# Nanobody variants against a DUF4406 domain-containing protein

Target, a DUF4406 domain-containing protein: MKKRVYIAGPMTGLPQFNYPAFNAAAQRLRALGFEVENPAENPDPKCGTWLGYMRLAIRQLVTCDVVALLPGWRGSRGARIERWLAGMLGFTVVLESAIQHGPEVFNG

Starting nanobody, numbered sequentially rather than by an antibody scheme: QLQLVESGGGLVQAGGSMRLSCAASGSVSDRLFGWHRQAPGKQRELVAAIFEEDTYYDDSVKGRFTISRDNTKNTVYLQMNSLKVEDTAVYYCARMFRKRIKLSYWGQGTQVTVSS

Modelled complex:
Amino acid sequence: MKKRVYIAGPMTGLPQFNYPAFNAAAQRLRALGFEVENPAENPDPKCGTWLGYMRLAIRQLVTCDVVALLPGWRGSRGARIERWLAGMLGFTVVLESAIQHGPEVFNG
Amino acid sequence: QLQLVESGGGLVQAGGSMRLSCAASGSVSDRLFGWHRQAPGKQRELVAAIFEEDTYYDDSVKGRFTISRDNTKNTVYLQMNSLKVEDTAVYYCARMFRKRIKLSYWGQGTQVTVSS
């Protein structure tokens, strides 16, 4: 059974919008066999607004089964919204660092 | 087309304070704005950014600089305290995008000179 993982975490408050951390997590989780939705890979929305970025992110999130949280997520408004929504929709929500095995043995 | 006009620069003694303003021809709310600076002979570097309620500061200015905005005046500010000679640079306001930084809109810049 394949699992799709959305990576959530802070962007604005960190150098390079924390993209290196998002991309490293995506690479690691893909190497374990997960399908990964990584918002750091998204294009900019045409409007370039915070809500525009959030709408793109939420479209990705709702296609997933798991939210993997990066360090510092509590300090990010966007990540807090994604975590809350995932909880309300019945997702498995875990710290990214806690995912040590592929989807074959992963239990949400 | 978005226009950005910086003001508030000038000469200040080390230890002093200065506030830069960036007047935008359009809304500054819910958009990503940043202040960059370029010292002589150096590359332009991001100093501070604001996006919704989140802010970023380069380590060299943390605790001394504060970015803010006034949405009713379509203005972004950079409050600079405890200024050092190494803060001397041309400061640029920019409306930014996360991925395509080349599509940023830039102001003309304002010179800040810190004397010892």

All structures and binding effects described here are computational predictions, not experimental measurements.

## 1. Glu52→Lys

Swapping Glu52→Lys in the binder's CDR2 decreases predicted affinity sharply. Glu52 lies against target Trp50 and Arg77, whereas the lysine variant cannot be placed reliably on the target. A positive charge beside Arg77 is a plausible cause, though no dependable structure confirms it. The starting design remains the baseline.

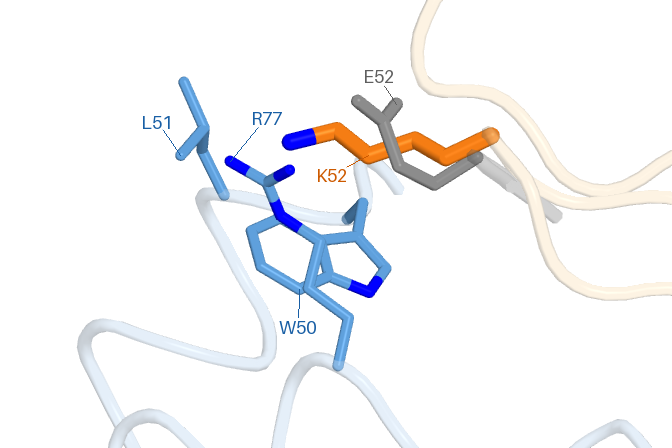
Glu52→Lys laid onto the baseline pose, with the old side chain gray, the new one orange, and target Trp50, Leu51 and Arg77 blue. The close-ups each come from a single predicted structure, whose polar contacts are dashed; the description keeps to bonds found in a majority of the models.

## 2. Glu52→Gly

The Glu52→Gly design scores below the baseline. With no side chain, Gly52 only grazes target Trp50 and no longer reaches Arg77, and the neighboring binder Glu53 loses its salt bridge to target Arg80. The lost packing, perhaps together with a more flexible CDR2, probably accounts for the decline.

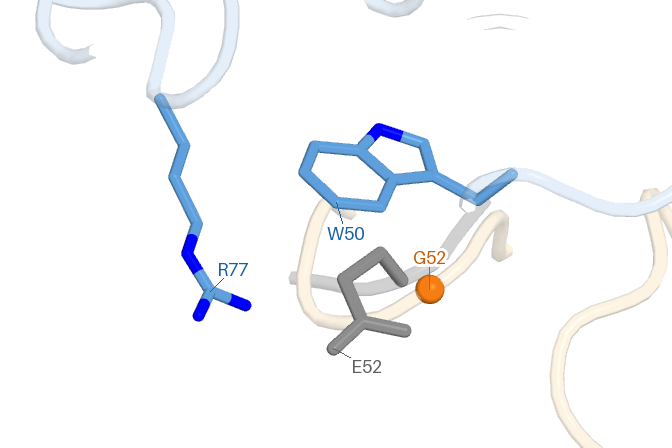
Glu52→Gly beside target Trp50 and Arg77.

## 3. Leu32→Met and Phe97→Tyr

Together, Leu32→Met in CDR1 and Phe97→Tyr in CDR3 leave predicted affinity essentially unchanged. Methionine rests on target Phe17 as leucine does, and tyrosine keeps an aromatic ring against target Asp44 and Gly48. Binder Arg31 loses its contact with target Thr49 at no evident net cost. These conservative swaps appear tolerated as a pair, but neither is carried forward.

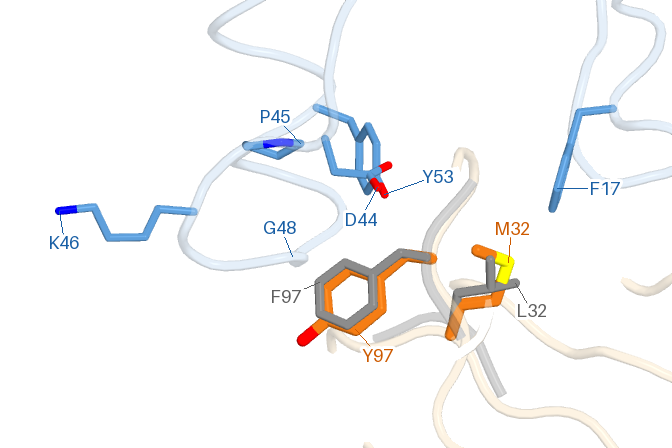
Leu32→Met and Phe97→Tyr with target Phe17, Asp44, Gly48 and Tyr53.

## 4. Arg100→Lys

With Arg100→Lys in CDR3, the design scores level with the baseline, which stays in place. Lysine keeps the hydrogen bond from the binder backbone to target Asp44 but, although still positive, does not reproduce arginine's salt bridge to that residue. The ion pair therefore seems to contribute little.

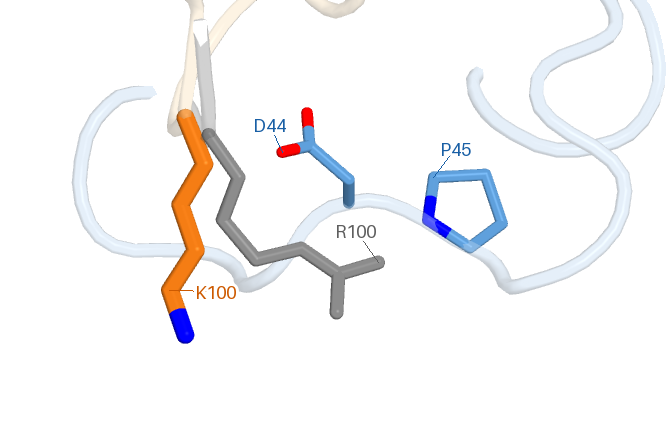
Arg100→Lys next to target Asp44 and Pro45.

## 5. Arg100→Asn

Arg100→Asn brings a predicted gain and becomes the new baseline. The backbone hydrogen bond to target Asp44 persists, the salt bridge disappears, and no new contact replaces it. Lysine shows the same pattern without a gain, so the contacts do not explain the result. Asparagine may better suit the local shape of the loop.

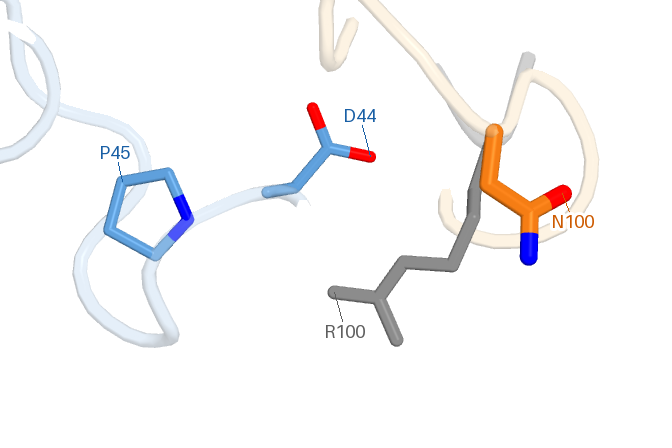
Arg100→Asn next to target Asp44 and Pro45.

## 6. Tyr56→Phe

The CDR2 swap Tyr56→Phe is expected neither to help nor to hurt. Either ring lies along the target loop formed by Gly13, Leu14 and Pro15. This suggests that the ring supplies the useful packing and the hydroxyl is dispensable. The baseline keeps Tyr56.

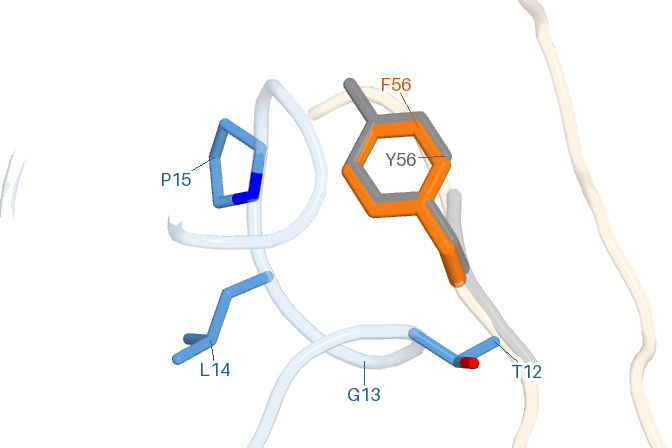
Tyr56→Phe along target Thr12, Gly13, Leu14 and Pro15.

## 7. Tyr56→Phe and Asn100→Arg

Combining Tyr56→Phe with Asn100→Arg decreases predicted affinity. Phe56 still covers target Gly13, Leu14 and Pro15, while Arg100 keeps the backbone hydrogen bond to target Asp44 without regaining its salt bridge. Because Phe56 alone is neutral, the return to arginine is the likely cause, in agreement with design 5.

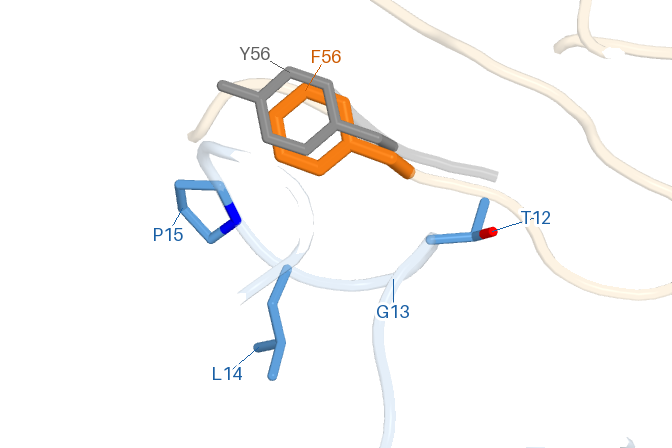
The Tyr56→Phe swap of this pair, with target Thr12, Gly13, Leu14 and Pro15.

## 8. Thr55→Asp and Tyr56→Ile

The adjacent CDR2 swaps Thr55→Asp and Tyr56→Ile produce a predicted loss. Thr55 brushes target Thr12 and Gly13, and aspartate retains only the light touch on Gly13. Ile56 reaches target Leu14 and Pro15 but gives up packing on Gly13. Elsewhere, binder Lys99 gains a hydrogen bond to the backbone of target Glu41. A branched side chain may cover this loop less well than a flat ring, or the added charge may be unfavorable; the pair does not separate these effects.

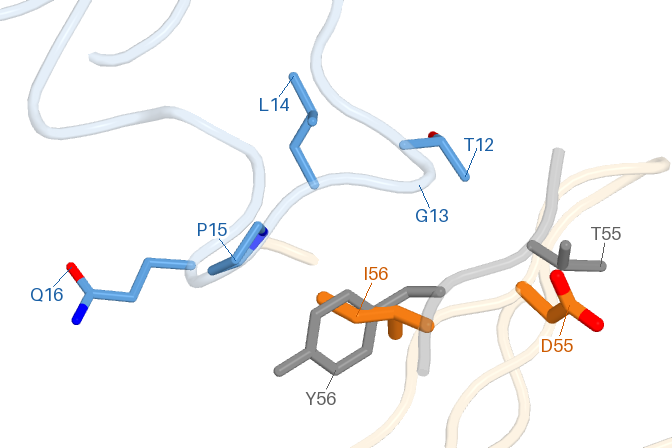
Thr55→Asp and Tyr56→Ile beside the target stretch from Thr12 to Gln16.

## 9. Arg98→Pro

Arg98→Pro in CDR3 scores far below the baseline. Arg98 sits against target Met11, Phe17 and Tyr53, and its backbone hydrogen-bonds to target Asp44 and Tyr53. The proline variant yields no trustworthy complex. Proline lacks an amide hydrogen and restricts backbone geometry, so it probably disrupts this bonding as well as removing much of the packing surface.

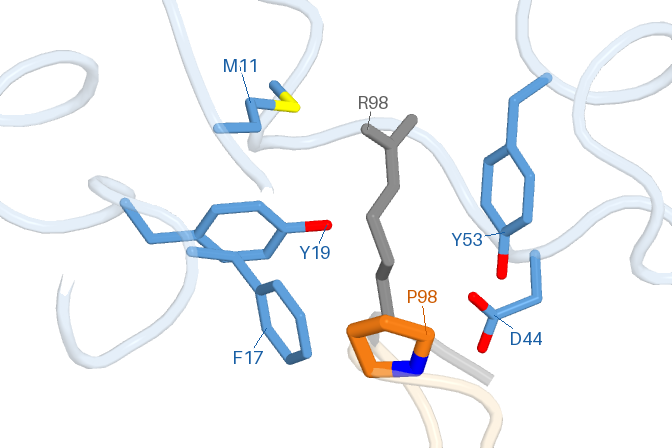
Arg98→Pro laid onto the baseline pose, among target Met11, Phe17, Tyr19, Asp44 and Tyr53.

## 10. Lys99→Ile

A large predicted loss follows the CDR3 swap Lys99→Ile. In the baseline, Lys99 leans on target Tyr19, donates a hydrogen bond to the backbone of target Ala40, and bonds to target Asp44 through its own backbone. The variant's binding mode is uncertain. The site plausibly needs a long, flexible chain with a polar tip, which the shorter, β-branched isoleucine cannot provide.

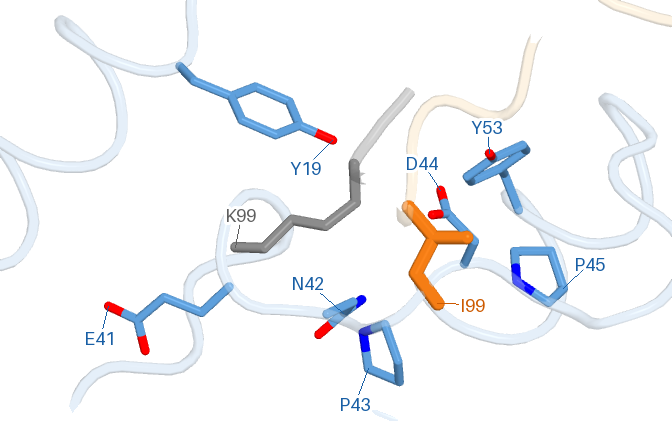
Lys99→Ile laid onto the baseline pose, near target Tyr19, Glu41, Asn42 and Asp44.

## 11. Glu53→Val

Predicted affinity holds steady with Glu53→Val in CDR2, and the swap is not retained. Valine preserves the packing against target Arg77 but cannot form glutamate's salt bridge with target Arg80. That bridge appears expendable, perhaps because the cost of stripping water from the charges offsets their attraction. Its loss is thus unlikely to explain design 2.

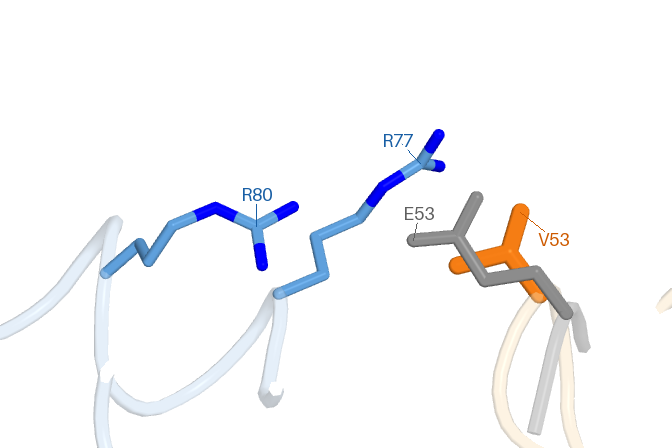
Glu53→Val with target Arg77 and Arg80.

## 12. Leu32→Trp

In CDR1, Leu32→Trp is expected to hurt severely. Leucine contacts target Phe17, but no reliable bound arrangement emerges with tryptophan. Since methionine is tolerated here in design 3, the likely problem is the bulk and rigidity of the indole ring.

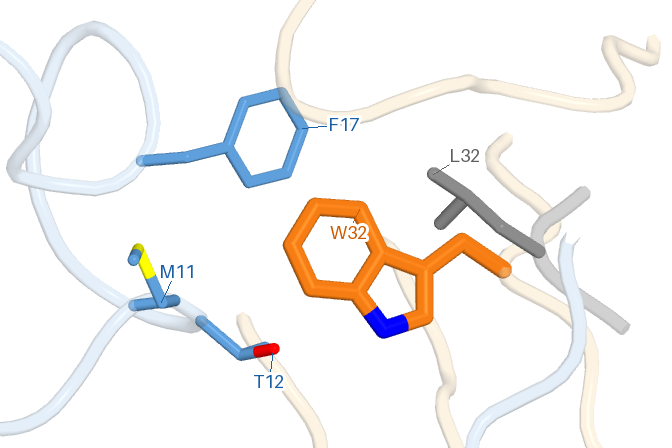
Leu32→Trp near target Met11, Thr12 and Phe17.

## 13. Leu103→Thr

The CDR3 swap Leu103→Thr makes no appreciable difference to predicted affinity. Leucine only skims target Asp44, and threonine has no persistent contact with the target. With so little interaction to lose, this peripheral position seems to accept a smaller, more polar residue. The baseline retains Leu103.

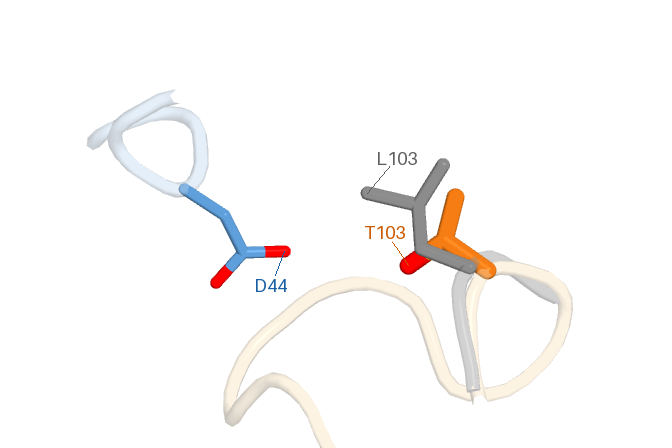
Leu103→Thr and target Asp44.

## 14. Tyr56→Phe and Met96→Phe

Pairing Tyr56→Phe with the CDR3 swap Met96→Phe gives a design that scores below the baseline. Phe56 maintains the contacts with target Gly13, Leu14 and Pro15, and Phe96 presses against target Phe17, which methionine only grazes. As Phe56 is neutral alone, the loss probably stems from Phe96. The added contact does not explain it, though a rigid ring could disturb the base of CDR3.

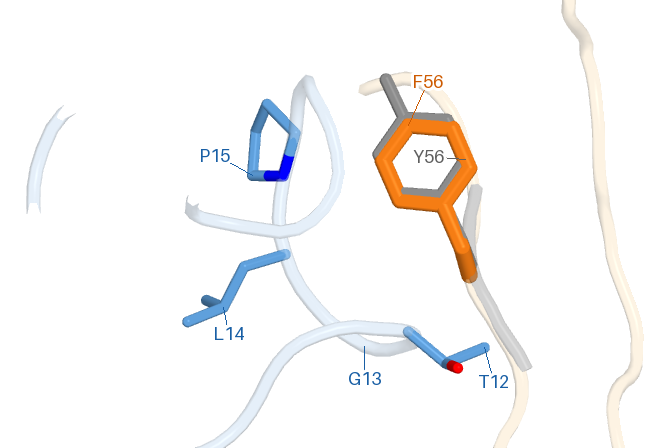
The Tyr56→Phe swap of this design, beside target Thr12, Gly13, Leu14 and Pro15.

## 15. Phe51→Met and Asp54→Glu

With Phe51→Met and Asp54→Glu in CDR2, predicted affinity increases, and both swaps enter the baseline. Met51 keeps phenylalanine's contacts with target Thr49, Trp50 and Tyr53 but releases Thr12. Glu54 still touches target Thr12 and, being one methylene longer than aspartate, reaches the backbone of target Arg77 to form a hydrogen bond.

Contacts in CDR3 also shift. Binder Arg95 now packs against target Gly48, Arg98 trades target Phe17 for Tyr19, and Lys99 bonds to the backbone of target Glu41. The added reach of glutamate and the flexibility of methionine may each contribute, but neither swap is tested alone.

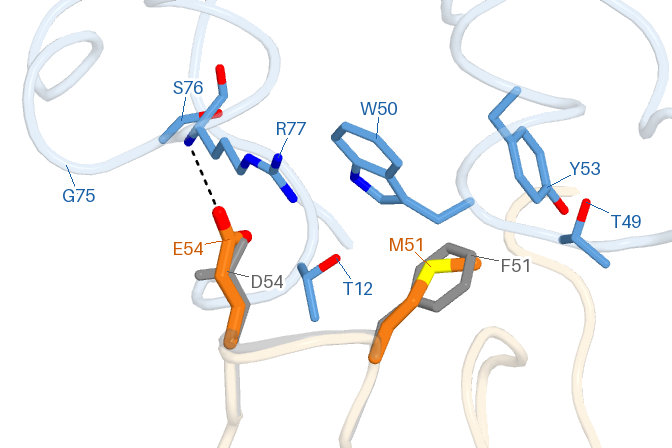
Phe51→Met and Asp54→Glu among target Thr12, Thr49, Trp50, Tyr53 and Arg77.

## 16. Asp30→Asn and Glu52→Val

Asp30→Asn in CDR1 and Glu52→Val in CDR2 are together expected to hurt. Asn30 preserves the packing on target Thr49 and the main-chain hydrogen bond with target Trp50. Val52 still contacts Trp50, and binder Glu53 gains a salt bridge to target Arg77. These contacts offer no clear reason for the loss. Both swaps remove a negative charge, which may matter, but their effects cannot be separated.

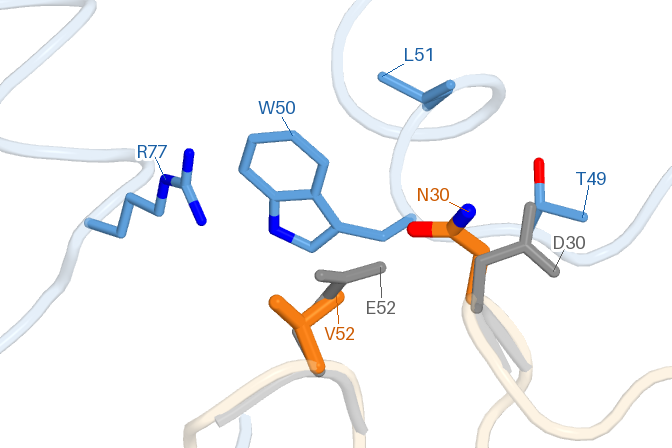
Asp30→Asn and Glu52→Val with target Thr49, Trp50, Leu51 and Arg77.

## 17. Phe97→Tyr and Asn100→Ser

Predicted affinity decreases when CDR3 carries Phe97→Tyr and Asn100→Ser. Tyr97 stays against target Asp44 and Gly48, and Ser100 keeps the backbone hydrogen bond to Asp44, so the contacts leave the loss unexplained. The tolerance of Tyr97 in design 3 hints that losing asparagine is responsible, although neither design isolates a single swap.

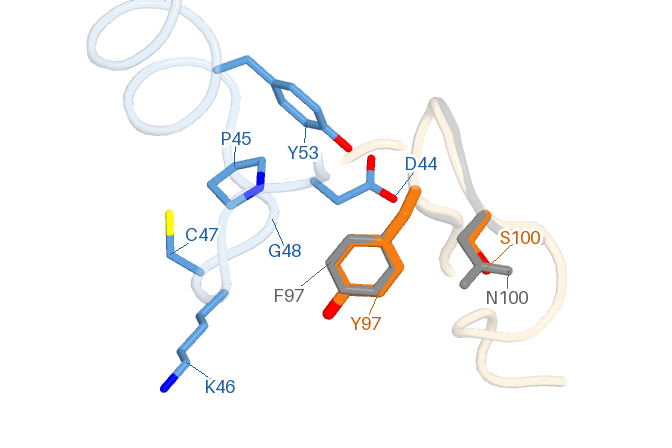
Phe97→Tyr and Asn100→Ser beside target Asp44 through Gly48 and Tyr53.

## 18. Leu32→Trp

Applied to the baseline that now contains Met51 and Glu54, Leu32→Trp gives a large predicted loss. Here a bound structure is available. Whereas leucine contacts only target Phe17, tryptophan also meets target Thr12, Trp50 and Tyr53 and hydrogen-bonds to Thr12. Binder Asp30 gains contact with target Leu51, Glu54 bonds to target Thr12, and Arg98 returns to target Phe17.

However, binder Met51 loses target Tyr53, Glu52 loses target Trp50, and Arg98 loses target Tyr19. The indole appears to wedge into the interface at its neighbors' expense, so its extra contacts need not mean a better fit.

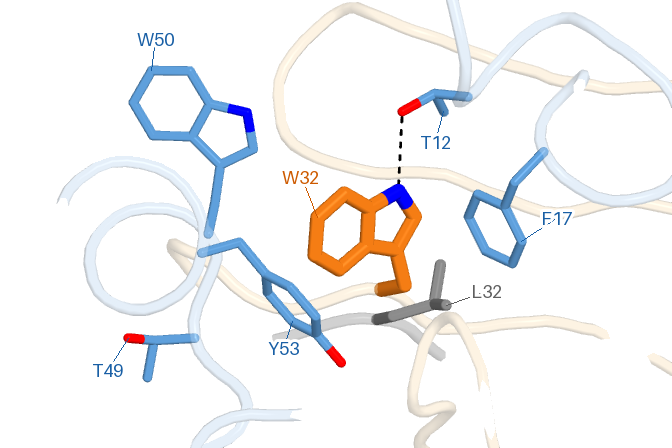
Leu32→Trp among target Thr12, Phe17, Thr49, Trp50 and Tyr53.

## 19. Arg98→Phe

The CDR3 swap Arg98→Phe scores above the baseline and is kept. Phenylalanine preserves the backbone hydrogen bonds to target Asp44 and Tyr53 and the packing on Tyr19 and Tyr53, while exchanging target Met11 for Thr12 and Phe17. Binder Leu46 in the framework and Ala49 in CDR2 also close onto target Phe17, and Leu103 settles against target Asp44. An uncharged ring probably suits these aromatic surroundings better than arginine and, unlike proline, leaves the backbone free to bond.

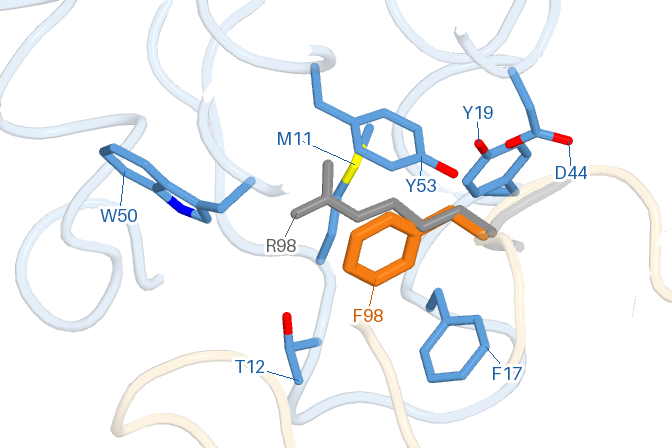
Arg98→Phe among target Met11, Thr12, Phe17, Tyr19, Asp44 and Tyr53.

## Final design and target preferences

Design 19 is the best overall, carrying Phe51→Met, Asp54→Glu, Arg98→Phe and Arg100→Asn. Its predicted affinity is far above that of the starting nanobody, and its interface is modelled with confidence.

Final sequence: QLQLVESGGGLVQAGGSMRLSCAASGSVSDRLFGWHRQAPGKQRELVAAIMEEETYYDDSVKGRFTISRDNTKNTVYLQMNSLKVEDTAVYYCARMFFKNIKLSYWGQGTQVTVSS

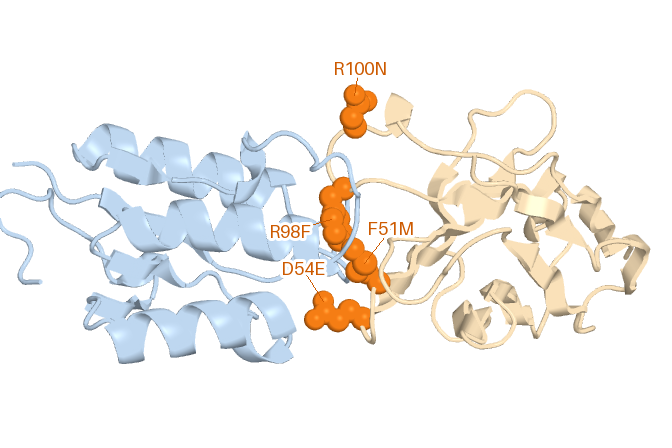
The final complex, with the target pale blue, the binder pale orange and the side chains that differ from the start as orange spheres.

The predictions favor a CDR3 whose backbone at positions 98 to 100 hydrogen-bonds to target Asp44. Among the side chains tried, they prefer phenylalanine at 98 against target Phe17, Tyr19 and Tyr53, lysine at 99 to reach the target backbone, and asparagine rather than a long cation at 100. Binder Arg95 and an aromatic residue at 97 engage the target loop around Gly48.

In CDR2, the predictions favor Met51 and Glu54 as a pair, glutamate at 52 beside target Trp50, and an aromatic ring at 56 along target Gly13 to Pro15. In CDR1, position 30 bonds to the main chain of target Trp50, and position 32 suits a medium-sized hydrophobic residue against target Phe17. The salt bridges from binder positions 53 and 100 appear dispensable.

The binder residues expected to hurt most are tryptophan at 32, lysine at 52, proline at 98 and isoleucine at 99. Glycine at 52 and, probably, phenylalanine at 96 are also disfavored.